Engineer: The target is small ribosomal subunit protein bS6: MIRHYETMFILKPTLTDEEKEKNLQNMQELIAKEGGEVVALDKIGIRELAYPIKKFERGDYYIIYYKAPSNAMLELERQMRYNEDLLRFMTVKYENKKEIKRWEEMAKNVQ

The starting minibinder is: QDEDDDDDRYTIYFSDPDDDDTVKLVYYDNGEISEVHDDGDVDADAFSQFFSANGPLLRESRRDFLILFFDFLFRLLRRQ

The predicted pose of the binder on its target:
């Protein structure tokens, strides 16, 4: 069953642009490998953290919008859990058909 | 047949890379929480306070709400 997902994640702000891009590519490739489709990637930018994480006071925030089977989302989160470049992540699963339309609008506005 | 069977329902999975705990929340657009799955570390009063204070933002700007909610969940895991 294909579901609509948003995964917000924070990368360490000290990563180089190449390291950040590699992280983004790895996530997108994993989603595709597991039968999903990346629809949009929102690069929110560097923001202050609510409190320091691993001594970082700022983080680079992203939202990835994707449609995937649940196993793809779970595998993405499993790999993010062991990714030392990530500070935090959170996934929202959309089951509400009204909010799926909002999801589609938000993803379209990134593109 | 009643067409209002689609609720403003979401499921959130929140995980900390430095912690094996995963929080699963089921909540509604009005801020009501219907389900929390965790091994007993979730502070229900903290969630109620957050949704009471920030519920309107969920309807005005989902993106801004999720950023605030993400930071709130992170603080909650550090509250130990």
């Amino acid at each position: 069953m294909i579901r609509h997902y948003e995964t917000m994640f924070i990368l360490k702000p000290t990563l180089t642009d190449e390291e950040k891009e590699k992280n983004l590519q790895n996530m997108q490739e994993l989603i595709a490998k597991e039968g999903g489709e990346v629809v949009a990637l929102d690069k929110i930018g560097i923001r202050e953290l609510a409190y320091p994480i691993k001594k970082f006071e700022r983080g680079d925030y992203y939202i990835i919008y994707y449609k995937a089977p649940s196993n793809a989302m779970l595998e993405l989160e499993r790999q993010m859990r062991y990714n030392e470049d990530l500070l935090r992540f959170m996934t929202v699963k959309y089951e509400n058909k009204k909010e799926i339309k909002r999801w589609e609008e938000m993803a379209k506005n990134v593109q | 047949q009643d067409e209002d069977d689609d609720d403003d329902r979401y499921t959130i999975y929140f995980s900390d890379p430095d912690d094996d705990d995963t929080v699963k929340l089921v909540y509604y657009d009005n801020g009501e929480i219907s389900e929390v799955h965790d091994d007993g570390d979730v502070d229900a009063d903290a969630f109620s306070q957050f949704f009471s204070a920030n519920g309107p933002l969920l309807r005005e700007s989902r993106r801004d709400f999720l950023i605030l909610f993400f930071d709130f969940l992170f603080r909650l895991l550090r509250r130990q």

Analyst: All structures and outcomes here are computed from predicted interfaces, not measured.

Engineer: Does the candidate with lysine in place of the binder's Asp8 lose or gain affinity?

Analyst: It gains predicted affinity and becomes the current lead. In this loop, aspartate hydrogen-bonds to target Asn96. Lysine pairs with Asn96 backbone to backbone and rests against target Glu95, which may prefer a positive neighbour.

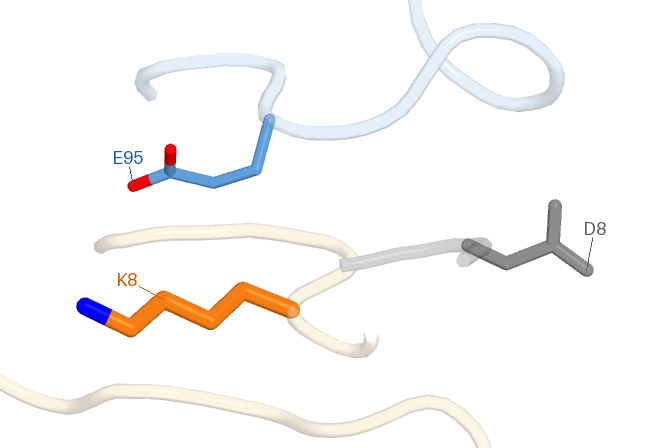
Lysine (orange) in place of Asp8 (gray, overlaid on the new pose), with target Glu95 (blue). Only one of the repeated predictions is pictured each time, with dashes for its possible hydrogen bonds; only those that persist from model to model count as bonds in the text.

Engineer: Before I order valine in place of Ser15, does it hurt binding?

Analyst: Yes, predicted binding suffers badly. Serine, on the first strand, hydrogen-bonds to target Arg81. Valine lacks that hydroxyl, a possible cause, though the candidate has no reliable pose to inspect.

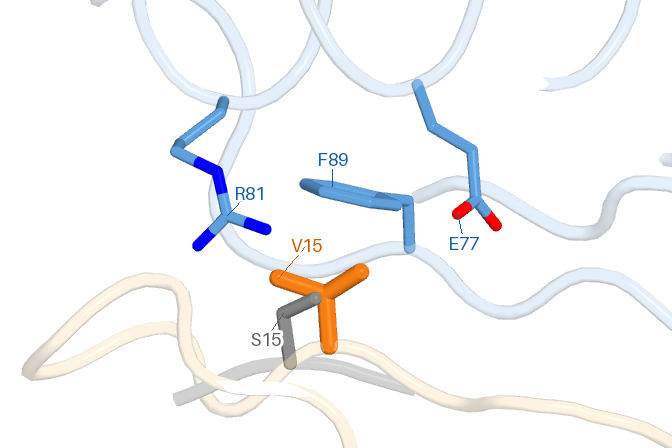
Valine in place of Ser15, laid onto the earlier pose, with target Glu77, Arg81 and Phe89.

Engineer: Lysine in place of Arg9, isoleucine in place of Thr11: good idea or bad?

Analyst: Bad; modelled binding drops sharply. The original strand residues pair with the backbone of target Glu95 and Lys93, respectively. The new placement is uncertain, and neither mutation can be blamed alone.

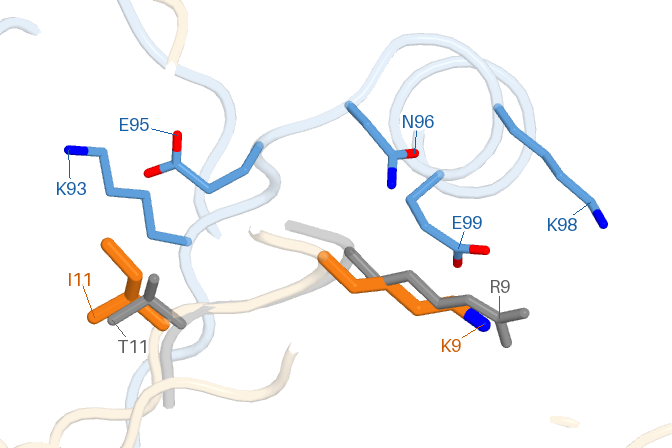
Lysine and isoleucine in place of Arg9 and Thr11, with target Lys93, Glu95 and Glu99.

Engineer: Would threonine in place of Ile12, with tyrosine in place of Arg63, be worth keeping?

Analyst: No, predicted binding declines steeply. The strand's Ile12 touches target Met90, and the second helix's Arg63 forms a salt bridge with target Asp42. Disturbing either could matter, but no dependable complex emerges.

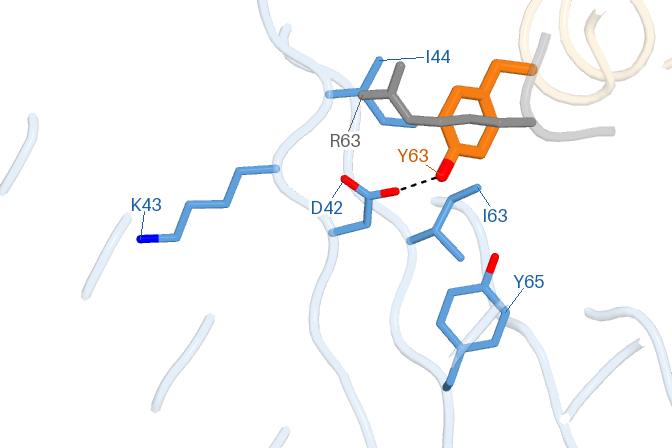
Tyrosine in place of Arg63, with target Asp42 and Ile44.

Engineer: Does leucine in place of Ile12 lose or gain affinity against the current lead?

Analyst: It loses a great deal of predicted affinity. Leucine is similarly hydrophobic, so the strand beside target Met90 may need isoleucine's branching near the backbone. Without a trustworthy pose, that remains an inference.

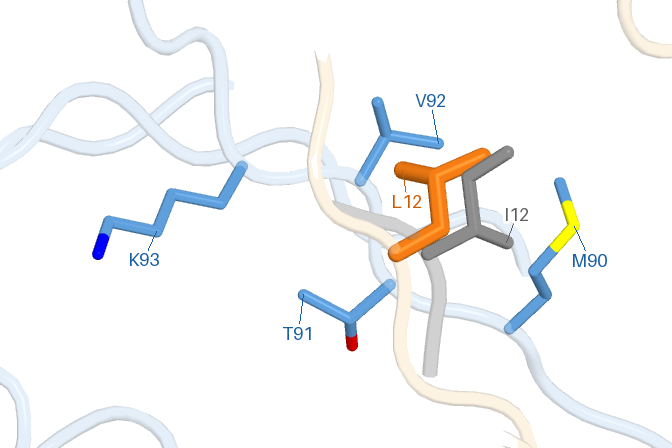
Leucine in place of Ile12, laid onto the earlier pose, with target Met90 and Val92.

Engineer: Before I order arginine in place of Tyr13 and isoleucine in place of Phe74, do they hurt binding?

Analyst: No, they are predicted to help greatly, and both join the current lead. On the strand, arginine keeps tyrosine's contact with target Met73 and backbone bond to Thr91, adding a salt bridge to Glu77. On the second helix, isoleucine still meets target Tyr51 and Arg88 and also reaches Ala50. This candidate cannot divide the credit.

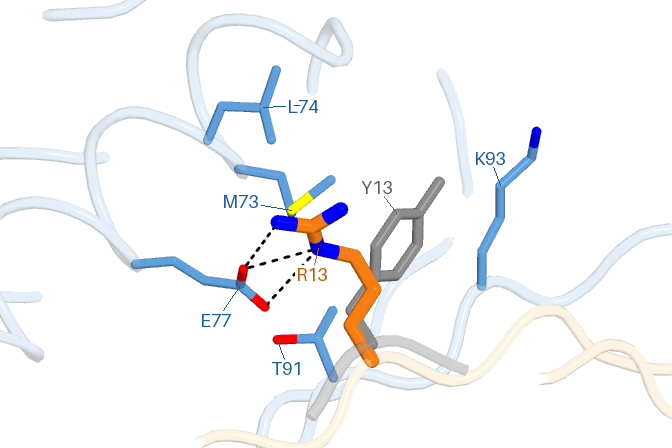
Arginine in place of Tyr13, with target Met73, Glu77 and Thr91.

Engineer: Phenylalanine back in place of Ile74: good idea or bad?

Analyst: Bad; computed binding drops sharply, so isoleucine matters in its own right. The contact with target Ala50 goes, as does binder Ser15's backbone bond to target Phe89. The larger ring may shift how the binder sits.

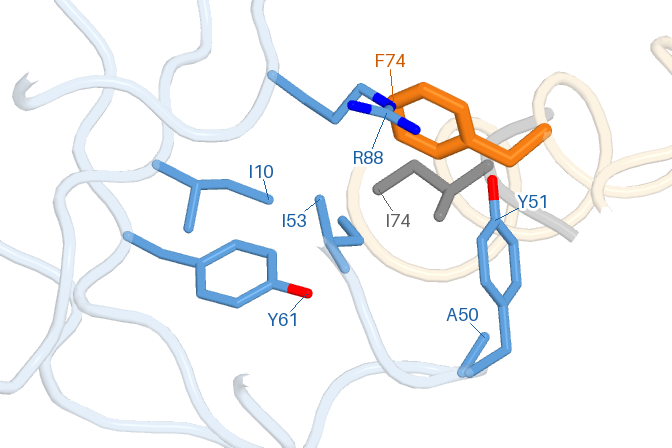
Phenylalanine in place of Ile74, with target Ala50, Tyr51 and Arg88.

Engineer: Would leucine in place of Phe70 be worth keeping?

Analyst: No, predicted binding declines. From the second helix, phenylalanine reaches the target's Met8, Phe9, Ile10, Tyr61, Arg88, Phe89 and Met90. Leucine retains only Met8, Ile10 and Met90, probably underfilling this largely hydrophobic patch.

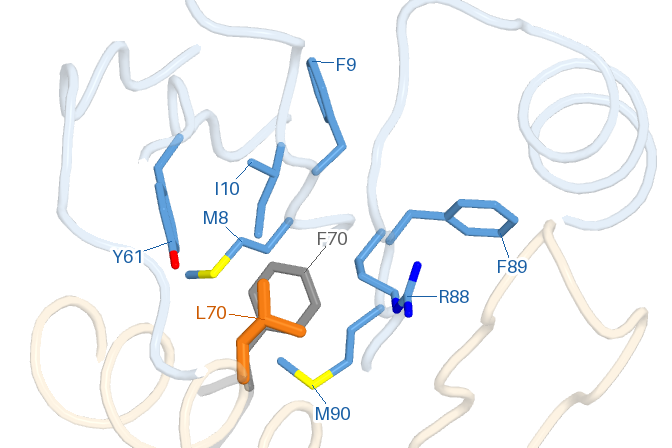
Leucine in place of Phe70, with target Met8, Ile10, Tyr61 and Met90.

Engineer: With histidine in place of Arg13 and tryptophan in place of Ile67, is affinity lost or gained?

Analyst: Much predicted affinity is lost. Histidine still touches target Glu77, but without the salt bridge. On the second helix, tryptophan trades the target's Met8 and Ile44 for Glu48 and Tyr61, perhaps being too bulky for isoleucine's spot. Either mutation could be responsible.

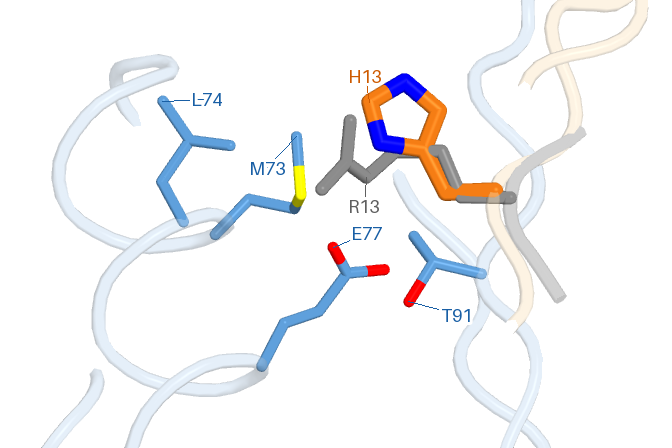
Histidine in place of Arg13, with target Met73 and Glu77.

Engineer: Before leucine in place of Arg62 goes on the order sheet, does it hurt binding?

Analyst: No, it helps modelled binding and joins the current lead. On the second helix, arginine bridges to target Glu99 but sits near the positive target Arg102. Leucine gives up the bridge and nestles against the target's Tyr94, Arg102 and Met106, plausibly relieving repulsion. The backbones of binder Leu58 and Arg59 also gain hydrogen bonds to Arg102.

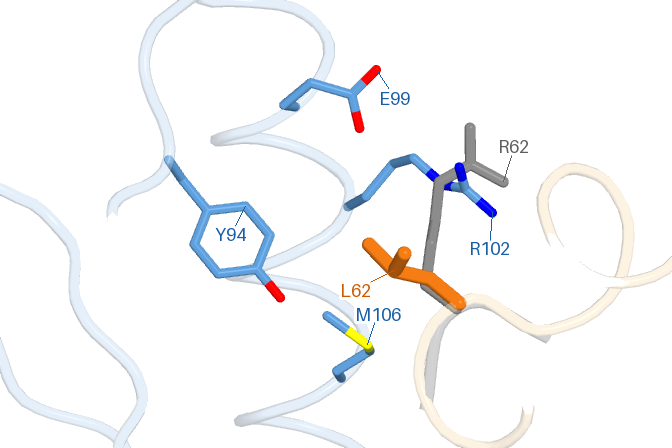
Leucine in place of Arg62, with target Tyr94, Glu99, Arg102 and Met106.

Engineer: Alanine in place of Ile12, glutamate in place of Asp18: good idea or bad?

Analyst: Bad; expected binding falls steeply. Alanine loses isoleucine's packing against target Met90 and Val92, only grazing the surface, while glutamate preserves the loop's salt bridge to target Lys54. Alanine seems the likelier cause, though it is not isolated.

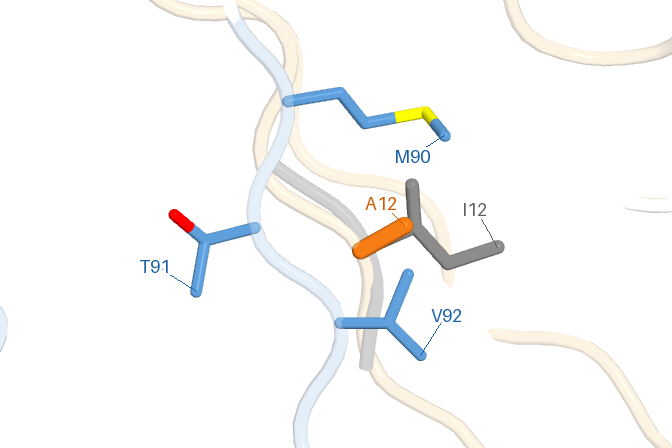
Alanine in place of Ile12, with target Met90, Thr91 and Val92.

Engineer: Would isoleucine in place of Thr11, alone, be worth keeping?

Analyst: Not especially; predicted binding barely changes, so threonine stays. Backbone pairing with target Lys93 persists, and packing replaces a hydrogen bond to target Glu95. This casts suspicion on the Arg9 mutation it accompanies in the earlier candidate, although the surrounding design differs.

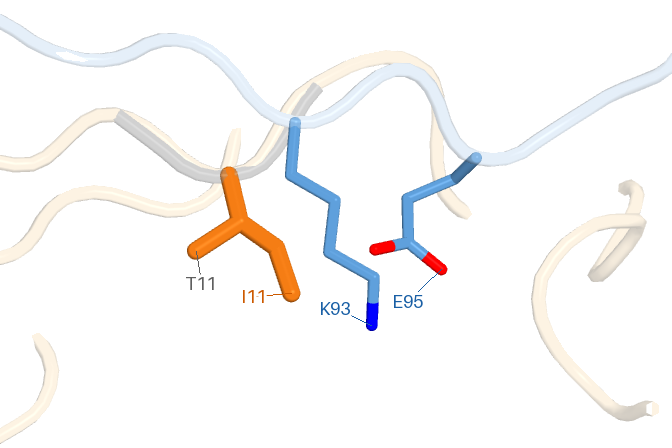
Isoleucine in place of Thr11, with target Lys93 and Glu95.

Engineer: Does glutamate in place of Leu58 lose or gain affinity?

Analyst: It loses predicted affinity. Leucine, on the first helix, bonds to target Arg102 through its backbone, whereas glutamate makes no lasting contact. Binder Leu66 also leaves target Val92, so Leu58 may help position the helices.

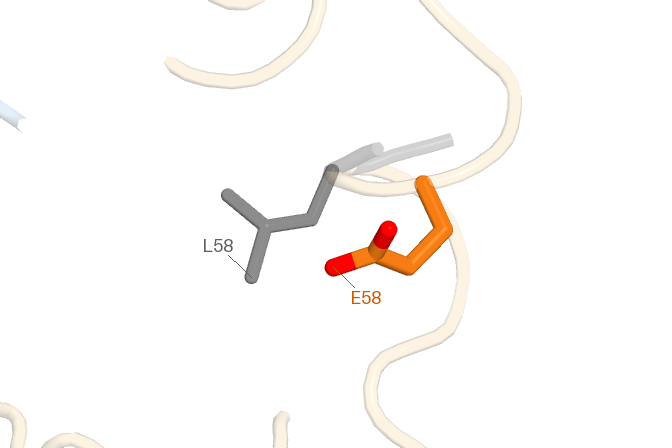
Glutamate in place of Leu58, with the old binder laid onto the new pose.

Engineer: Before I order histidine in place of Asp19, does it hurt binding?

Analyst: No, it is predicted to be essentially neutral, and the current lead stands. This loop position loses its backbone bond to target Arg81, while binder Asp18 gains a salt bridge to target Arg88, possibly compensating.

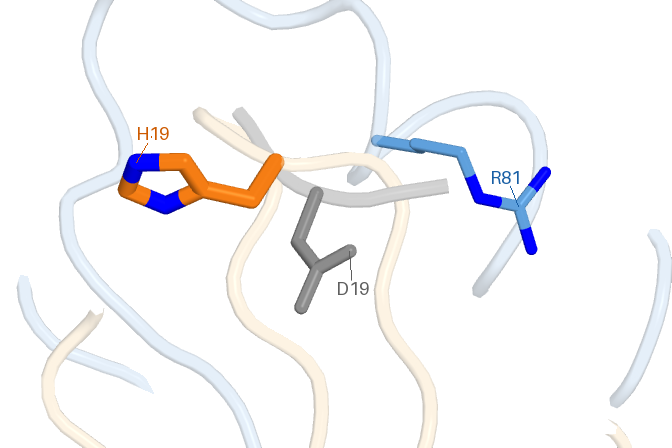
Histidine in place of Asp19, with target Arg81.

Engineer: Arginine in place of Leu62, glycine in place of Asp71: good idea or bad?

Analyst: Bad; computed binding drops heavily. Arginine again puts positive charge beside target Arg102. Glycine removes aspartate's salt bridge to target Arg47 and hydrogen bond to target Tyr61, and may loosen the second helix. Both could contribute.

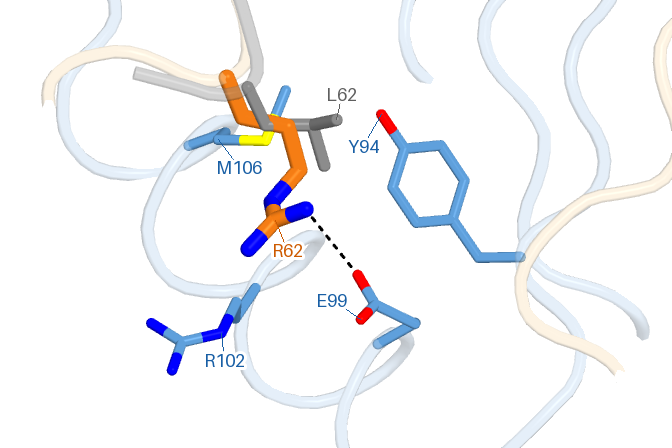
Arginine in place of Leu62, with target Glu99 and Arg102.

Engineer: Would tryptophan in place of Asp18 be worth keeping?

Analyst: No, predicted binding declines greatly. Tryptophan lies against target Lys54 but cannot form aspartate's salt bridge, suggesting that charge matters here. Binder Lys8 and Arg9 also lose contacts with target Glu95, hinting at a wider shift.

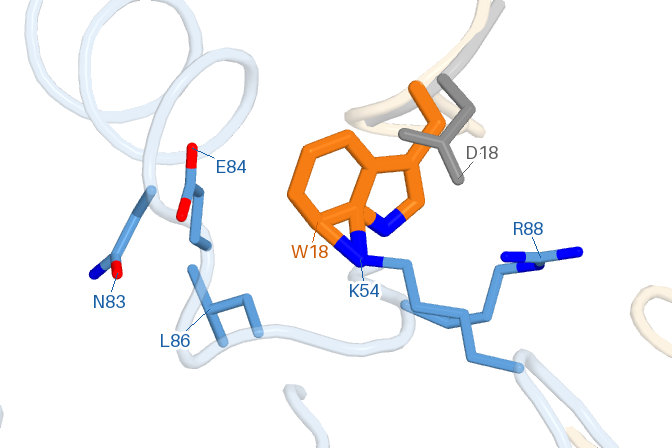
Tryptophan in place of Asp18, with target Lys54 and Arg88.

Engineer: With lysine in place of Arg59 and tyrosine in place of Phe70, is affinity lost or gained?

Analyst: Modelled affinity falls a long way. Lysine keeps the first helix's backbone bond to target Arg102. Tyrosine loses the target's Phe9 and Tyr61 and bonds to the backbone of target Phe89, while binder Ser15 loses its own bond there. The hydroxyl may compete with strand pairing, though neither mutation is isolated.

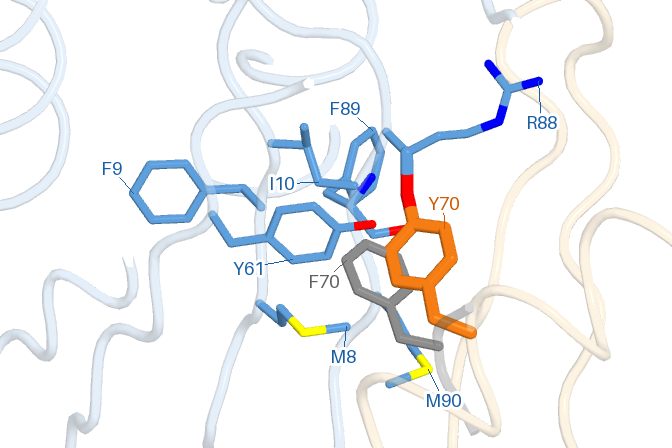
Tyrosine in place of Phe70, with target Phe9, Tyr61 and Phe89.

Engineer: Which candidate is best overall?

Analyst: The one carrying Lys8, Arg13, Leu62 and Ile74, predicted to bind far better than the start, with a confidently modelled interface: QDEDDDDKRYTIRFSDPDDDDTVKLVYYDNGEISEVHDDGDVDADAFSQFFSANGPLLRESLRDFLILFFDFLIRLLRRQ

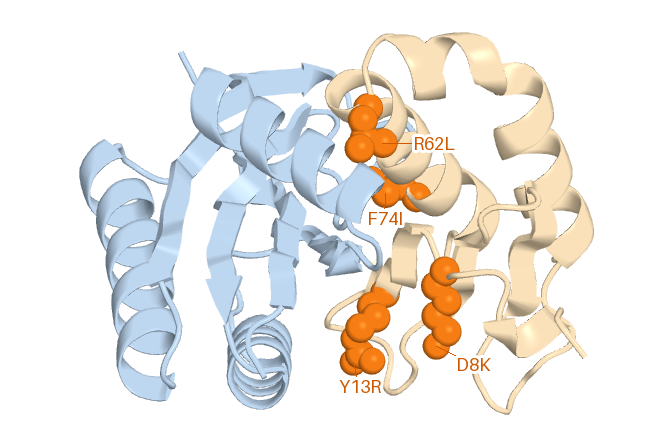
The final complex, with the target pale blue, the binder pale orange and side chains differing from the start as orange spheres.

Engineer: What does this target want from a binder?

Analyst: The predictions favor a strand paired with the target's backbone from Phe89 to Glu95. Along that stretch of the binder, they favor lysine at 8, isoleucine at 12, serine at 15 and an acid at 18 facing target Lys54. Arginine at 13 plausibly suits target Glu77, while binder positions 11 and 19 show some tolerance.

On the binder's second helix, they favor leucine at 62, phenylalanine at 70 and the compact isoleucine at 74. Retaining Ile67 and Asp71 looks prudent, on evidence from paired mutations only. They disfavor positive charge at 62 beside target Arg102, glutamate at 58, a large ring at 18 or 74, and reshaping the hydrophobic side chains at 12 and 70 that meet target Met90.